Editing a helical minibinder against a Streptomyces DUF5753 protein

The site on this DUF5753 domain-containing protein from Streptomyces posed a mixed chemical problem. Its helices presented a long stretch of methionine, valine, isoleucine and phenylalanine, bordered by acidic side chains. A binder had to cover that greasy surface while leaving the nearby charges with water or a polar partner.

The target sequence, which may be one domain of the protein, was: MFMHSPQDASEAVDLMWDLVTALENGERDYVDCGAELVQLTFVQQPYMMREALAEFERQVALDPDPAGAVSEIVETVRDVIGSPDETF

The starting minibinder, of 89 residues, was: SKIARKVFRLFNILALLNFIGNAFSELLEAAEESEGEDDKKKEKKIKLYKERLKKVDKRKKKTEKKYKKALKEAEVEEEEEGGEEEEEQ

Co-folded model of the target and the binder:
């Protein structure tokens, strides 16, 4: 597993911060970040996680612009979790 | 197909928004139940998490509308593709 499972809500938000920030800094690939967001989304539902991840990988393989497809997901996350300077 | 990819993307965004909303709800509950913390810091956390939950809810409702529309479009597309034989009746 690329990242450990979050133990509480604070860690879950921090993991999302780190993923989105790394992607925005060019440190992570969009497809890899998208896959990790899918895994995090379903961390409490392992059956759905496996199905969602398999389908994500399938759709990415077929998509002519997979970074573009993931970009909407990442922008949505950034919008709702805010920026680092707003965290206490 | 294009519509199938859109439906999948919107499903993932909805699931992600639900996860984020649950996380902020837990953080809000913890902040409201916190003791020994500076009242000013506690109040700032509560305000922030409520603001985040409002953003999540707004995005979720907007995305739900798009998802339902995309699902209907996908159902129509399937009926038209499979219905090339259905409409003879």

The binder's first helix supplied most of the interface, while its second met the target's C-terminal region. Each candidate carried two edits to the baseline, meaning the best binder up to that point. All structures and effects described here came from computation, and none was measured in an experiment.

The first candidate, L48P with R59N, was predicted to be neutral. On the second helix, proline gave up the contact of Leu48 with target Phe88, and asparagine replaced the salt bridge from Arg59 to target Asp79 with a hydrogen bond. Neither original contact appeared essential, but the starting design remained the baseline.

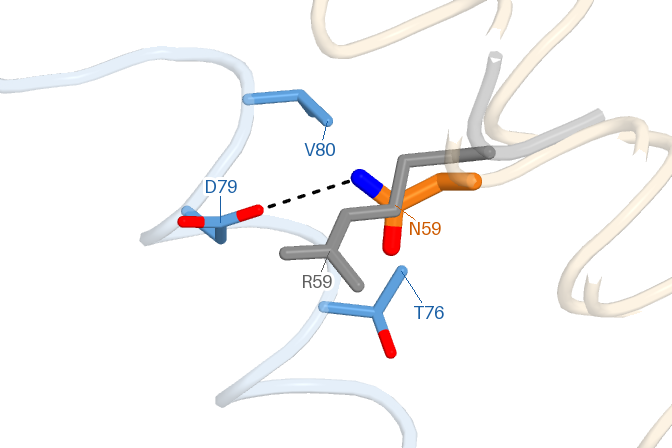
R59N beside target Thr76, Asp79 and Val80, with the old side chain in gray, the new one in orange and target residues in blue. The close-ups each come from a single predicted structure, whose polar contacts are dashed; a bond that most other predictions lack is treated as absent in the text.

I20V with K55F was predicted to weaken binding. Ile20, on the first helix, had reached target Met16, Val80 and Ile81, whereas valine, one carbon smaller, reached only Met16. Binder position 55 hardly met the target with either side chain, so poorer filling of the hydrophobic patch was the likelier cause.

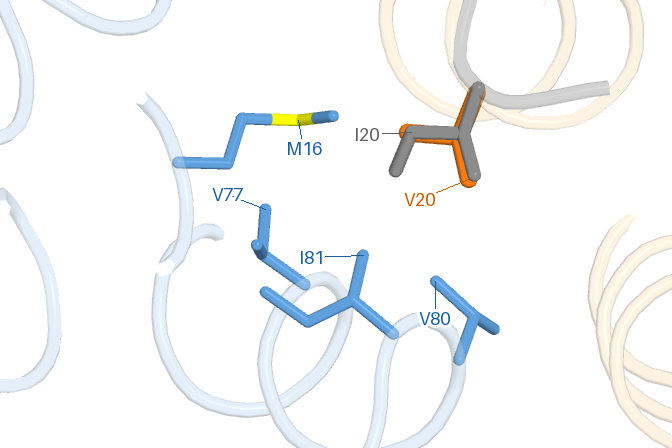
I20V among target Met16, Val77, Val80 and Ile81.

A15E with L48Y was predicted to be beneficial, and this candidate became the baseline. Binder Glu15 lay against target Phe42, as alanine had. Tyr48 kept the contact with target Phe88 and hydrogen bonded to the backbone of target Ile81, a bond that binder Arg52 lost. Tyrosine's pairing of a ring with a hydroxyl plausibly suited this spot, although binder Arg5 also gained a salt bridge to target Asp63.

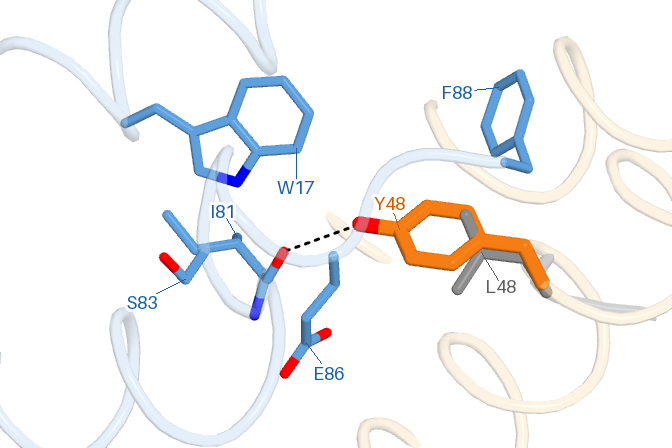
L48Y near target Trp17, Ile81, Glu86 and Phe88.

F8L and L16I, both on the first helix, were predicted to be harmless but were not kept. Of the target residues under Phe8, leucine retained Gln59 and lost Glu55 and Phe56. Binder position 16 moved from target Met16 and Val77 to Thr41. The contacts did not explain why these losses cost so little.

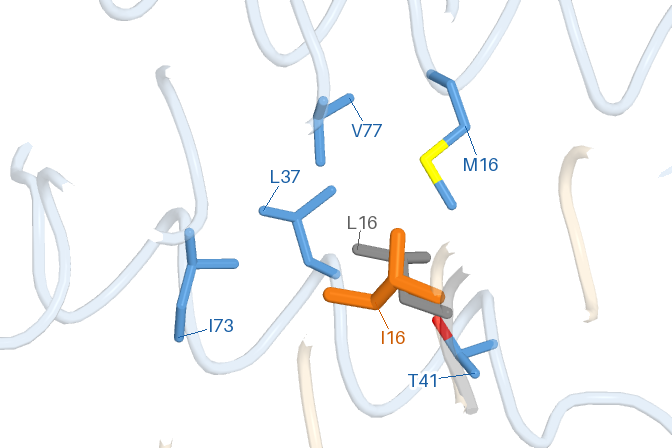
L16I among target Met16, Leu37, Thr41, Ile73 and Val77.

Predicted binding was about the same with E15T and A23S, so the baseline stood. Binder Thr15 touched target Thr41 as well as Phe42, and Ser23 rested on target Ala9, as alanine had. Position 15 apparently did not need a negative charge, which hinted that Tyr48 had mattered more in the earlier gain.

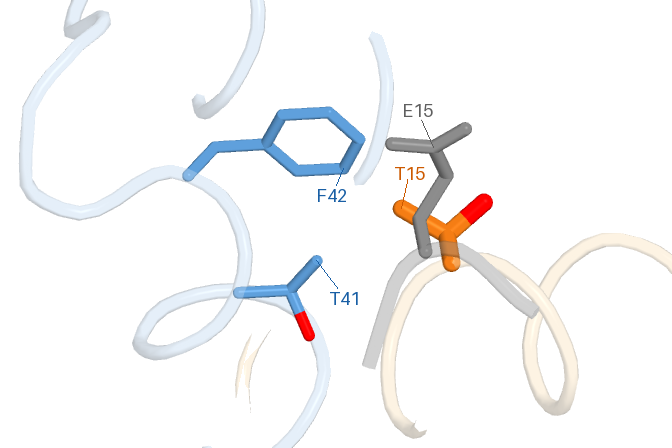
E15T beside target Thr41 and Phe42.

F24I, combined with the reversion Y48L, was predicted to be harmful. Binder Phe24 had spanned target Val13 and Ile81, but isoleucine only grazed Val80. Leu48 could not make tyrosine's hydrogen bond and shifted from target Phe88 to Thr87. Losing either aromatic side chain could have accounted for the result.

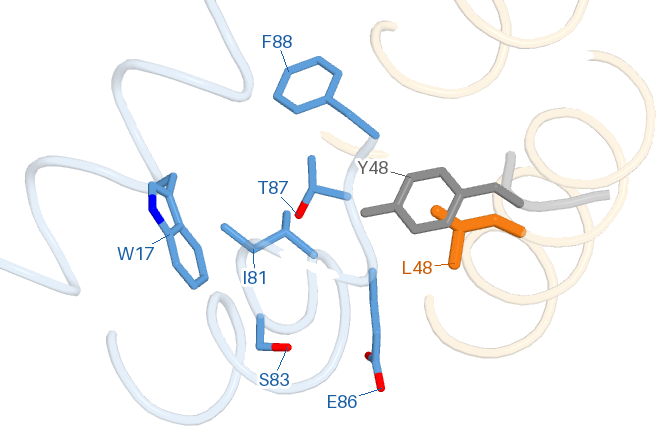
Y48L near target Ile81, Glu86, Thr87 and Phe88.

The pairing of L27F with R59N was predicted to be neutral and was set aside. Binder Phe27 kept leucine's contact with target Ser10 but lost Ala9. Asn59 again exchanged the salt bridge to target Asp79 for a hydrogen bond, while staying against Thr76 and Val80. An uncharged polar partner seemed sufficient for this aspartate.

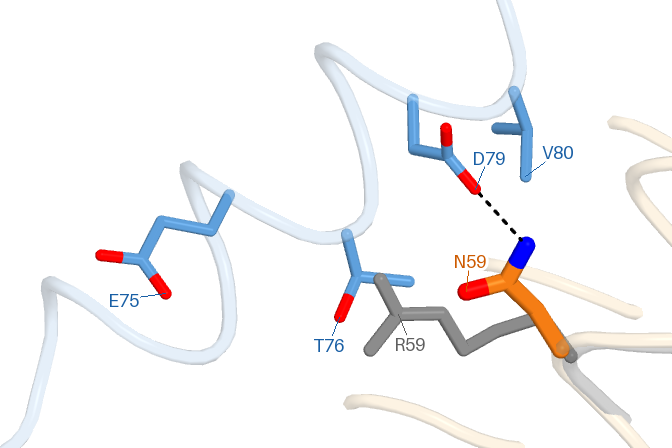
R59N beside target Glu75, Thr76, Asp79 and Val80.

With L27Y and K44I, predicted binding was weaker. Binder Tyr27 lost target Ala9 but hydrogen bonded to both the side chain and backbone of Ser10, and Ile44 touched target Phe88, as lysine had. The contacts gave no clear cause. Exposed hydrogen bonds often add little, because they replace bonds to water.

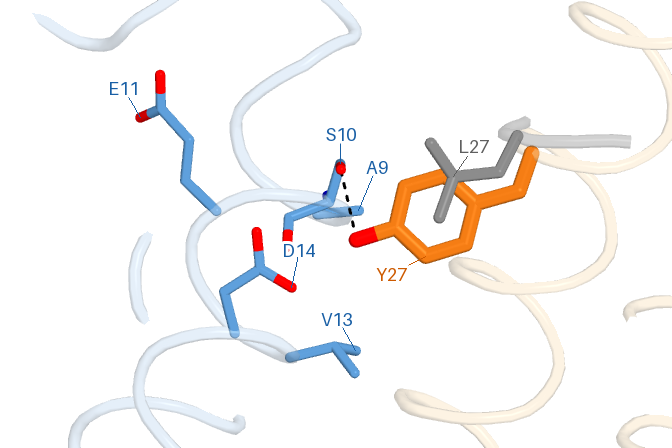
L27Y near target Ala9, Ser10, Val13 and Asp14.

K45W and V56F, both on the second helix, were predicted to be strongly deleterious. Tryptophan lost the contact that Lys45 had made with target Phe88, and phenylalanine only brushed target Val80, where valine had sat closely. On the first helix, Arg5, Phe8 and Leu17 also lost contacts, suggesting that the added bulk disturbed how the whole binder was seated.

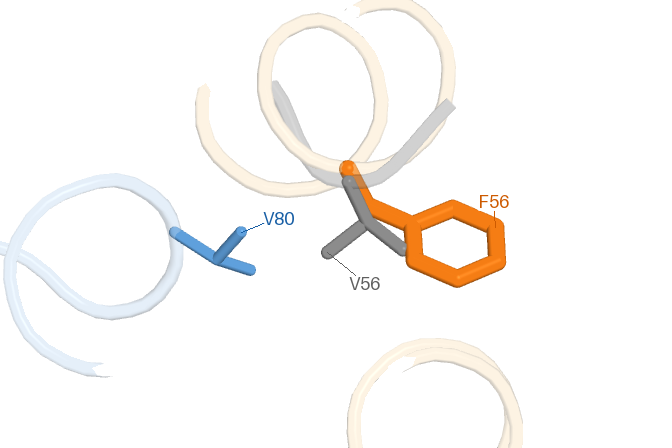
V56F beside target Val80.

A23L with R52K was predicted to strengthen binding, and both edits entered the baseline. Where binder Ala23 had touched only target Ala9, leucine also reached Ala12 and Val13, taking those contacts over from binder Phe19 and Phe24. Lys52 traded arginine's packing against target Ile81 for a salt bridge with Glu86. Closer hydrophobic cover, the charge pair or both could have helped.

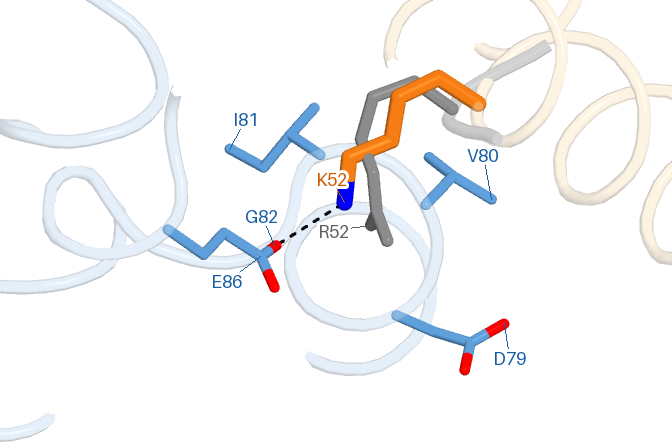
R52K near target Asp79, Val80, Ile81 and Glu86.

The candidate carrying R5V and F8L was predicted to bind more weakly. Binder Val5 touched target Leu62 and Asp63 but could not form arginine's salt bridge, and Leu8 again lost target Glu55 and Phe56. Since F8L had been tolerated earlier, the cost may have come from valine or from loosening two neighboring positions together.

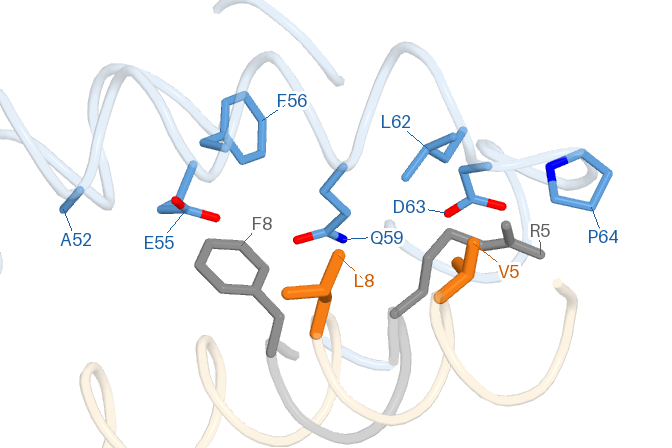
F8L and R5V near target Glu55, Phe56, Gln59, Leu62 and Asp63.

K44L with Y49I was predicted to be deleterious. Neither new side chain held a lasting contact with the target. Binder Tyr49 had leaned on target Phe88, which Lys44 had only skimmed, so the loss of that aromatic pairing seemed the more probable reason.

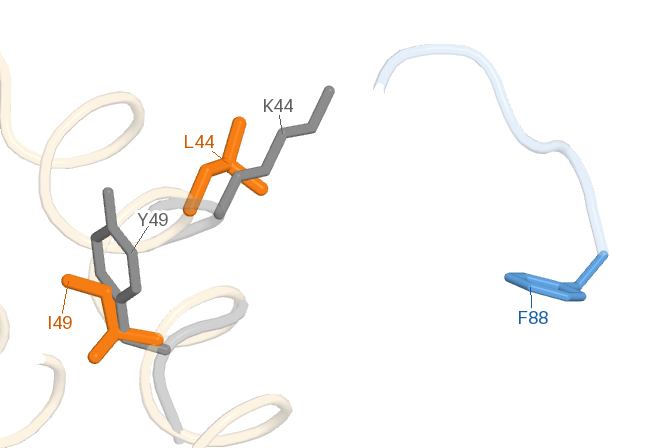
Y49I and K44L near target Phe88.

F8Y and L23Y together were predicted to be harmful. Binder Tyr8 preserved phenylalanine's packing and added hydrogen bonds to the backbone of target Ala52 and Phe56, while Tyr23 kept target Ala9 and Ala12 but lost Val13. The ring may have fitted that patch less well than leucine, or burying new hydroxyls may have cost more than the bonds returned.

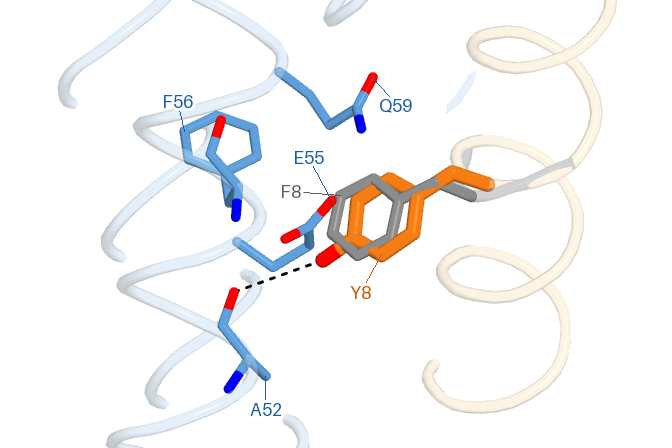
F8Y among target Ala52, Glu55, Phe56 and Gln59.

F11W with N12L was predicted to be helpful, and the pair was carried forward. Binder Phe11 had made no stable contact, but the larger tryptophan reached target Phe42, Met48 and Ala52. Leu12 settled against target Val38, which asparagine had scarcely met. Together they probably buried nonpolar surface that the first helix had left unused.

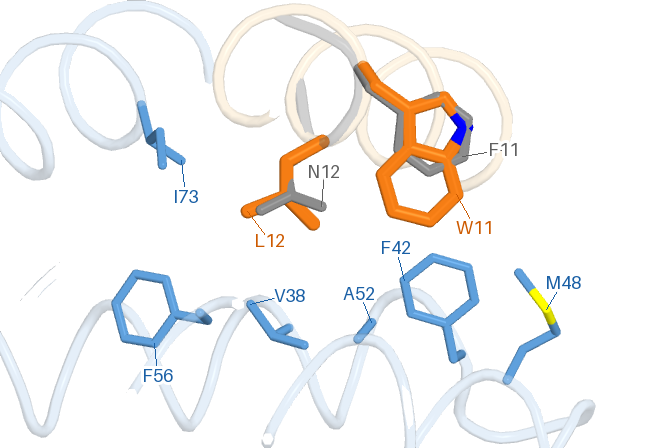
N12L and F11W near target Val38, Phe42, Met48 and Ala52.

For F8R with K52D, predicted binding was weaker. Binder Arg8 formed a salt bridge with target Glu55 but abandoned Phe56 and Gln59, and binder Arg5 lost its bridge to target Asp63. Asp52 gave up lysine's pairing with target Glu86 and brought a negative charge to an acidic region. One new charge pair apparently could not offset these changes.

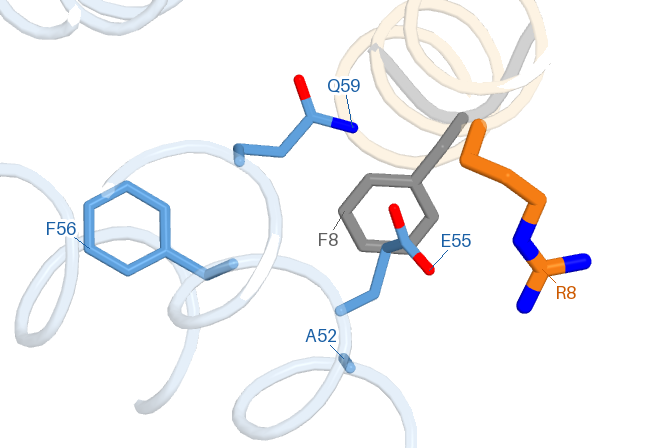
F8R among target Ala52, Glu55, Phe56 and Gln59.

R5Y and F19Y were predicted to be neutral, leaving the baseline unchanged. Binder Tyr5 stayed against target Gln59 without the salt bridge to Asp63, and Tyr19 kept target Leu40 and Thr41 but not Val43. The bridge from Arg5 therefore looked dispensable, at least with a large side chain in its place and binder Phe8 intact.

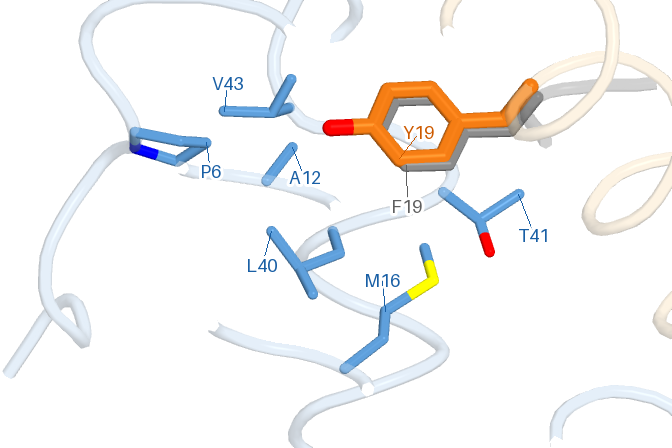
F19Y near target Met16, Leu40, Thr41 and Val43.

R5H with F8T was predicted to weaken binding. Binder His5 made only a backbone hydrogen bond to target Gln59, losing arginine's packing and salt bridge. Thr8 touched target Glu55 but no longer Phe56 or Gln59. As with R5V and F8L, shrinking both side chains seemed to leave this end of the helix poorly supported.

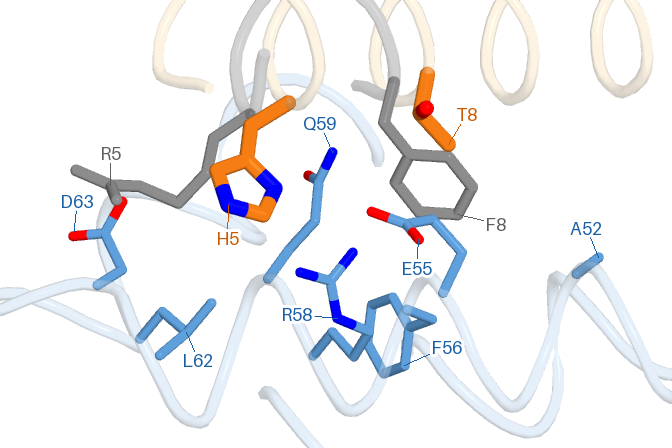
R5H and F8T near target Glu55, Phe56, Gln59 and Asp63.

L12I with F24I was predicted to be deleterious. Binder Ile12 added target Phe42 and Ile73 to its contact with Val38, but Ile24 lost target Ile81, and binder Lys52 lost its salt bridge. Both candidates containing F24I had fared worse, which pointed toward a need for the ring, although that edit was never tried alone.

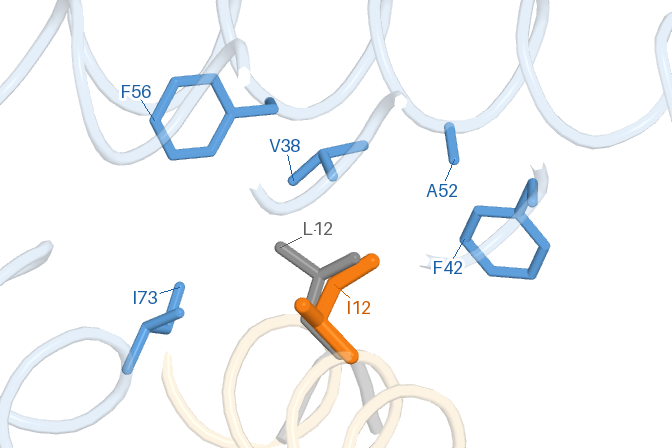
L12I among target Val38, Phe42, Phe56 and Ile73.

The best design overall carried F11W, N12L, A15E, A23L, L48Y and R52K. Its interface was modelled with confidence, and its predicted binding was far stronger than that of the starting design.

Its sequence was: SKIARKVFRLWLILELLNFIGNLFSELLEAAEESEGEDDKKKEKKIKYYKEKLKKVDKRKKKTEKKYKKALKEAEVEEEEEGGEEEEEQ

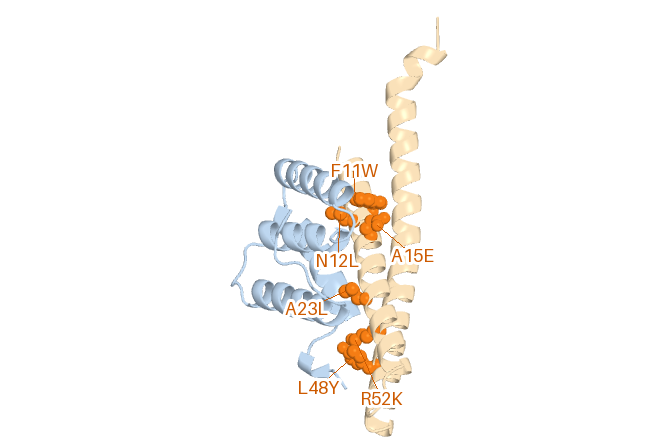
The whole final complex, with the target in pale blue, the binder in pale orange and side chains that differ from the start as orange spheres.

Against this target, the predictions favored a continuous hydrophobic face on the binder's first helix. That meant Phe8 against target Phe56 and Gln59, Trp11 and Leu12 over target Phe42, Met48 and Val38, Ile20 and Phe24 around target Ile81, and Leu23 across target Ala9, Ala12 and Val13. On the second helix, they favored Tyr48 and Tyr49 beside target Phe88, a compact Val56 against target Val80, a positive residue at 52 for target Glu86, and a hydrogen bond donor at 59 for target Asp79. Binder positions 15 and 19 accepted the alternatives tried.

The predictions disfavored candidates that shortened binder position 20, removed the rings at 24 or 49, shrank 5 and 8 together, put acid at 52 or, above all, placed large aromatics at 45 and 56. Extra hydrogen bonds from tyrosine at 8 or 27 did not bring a better design. Because the edits came in pairs, each single-position preference remained an inference.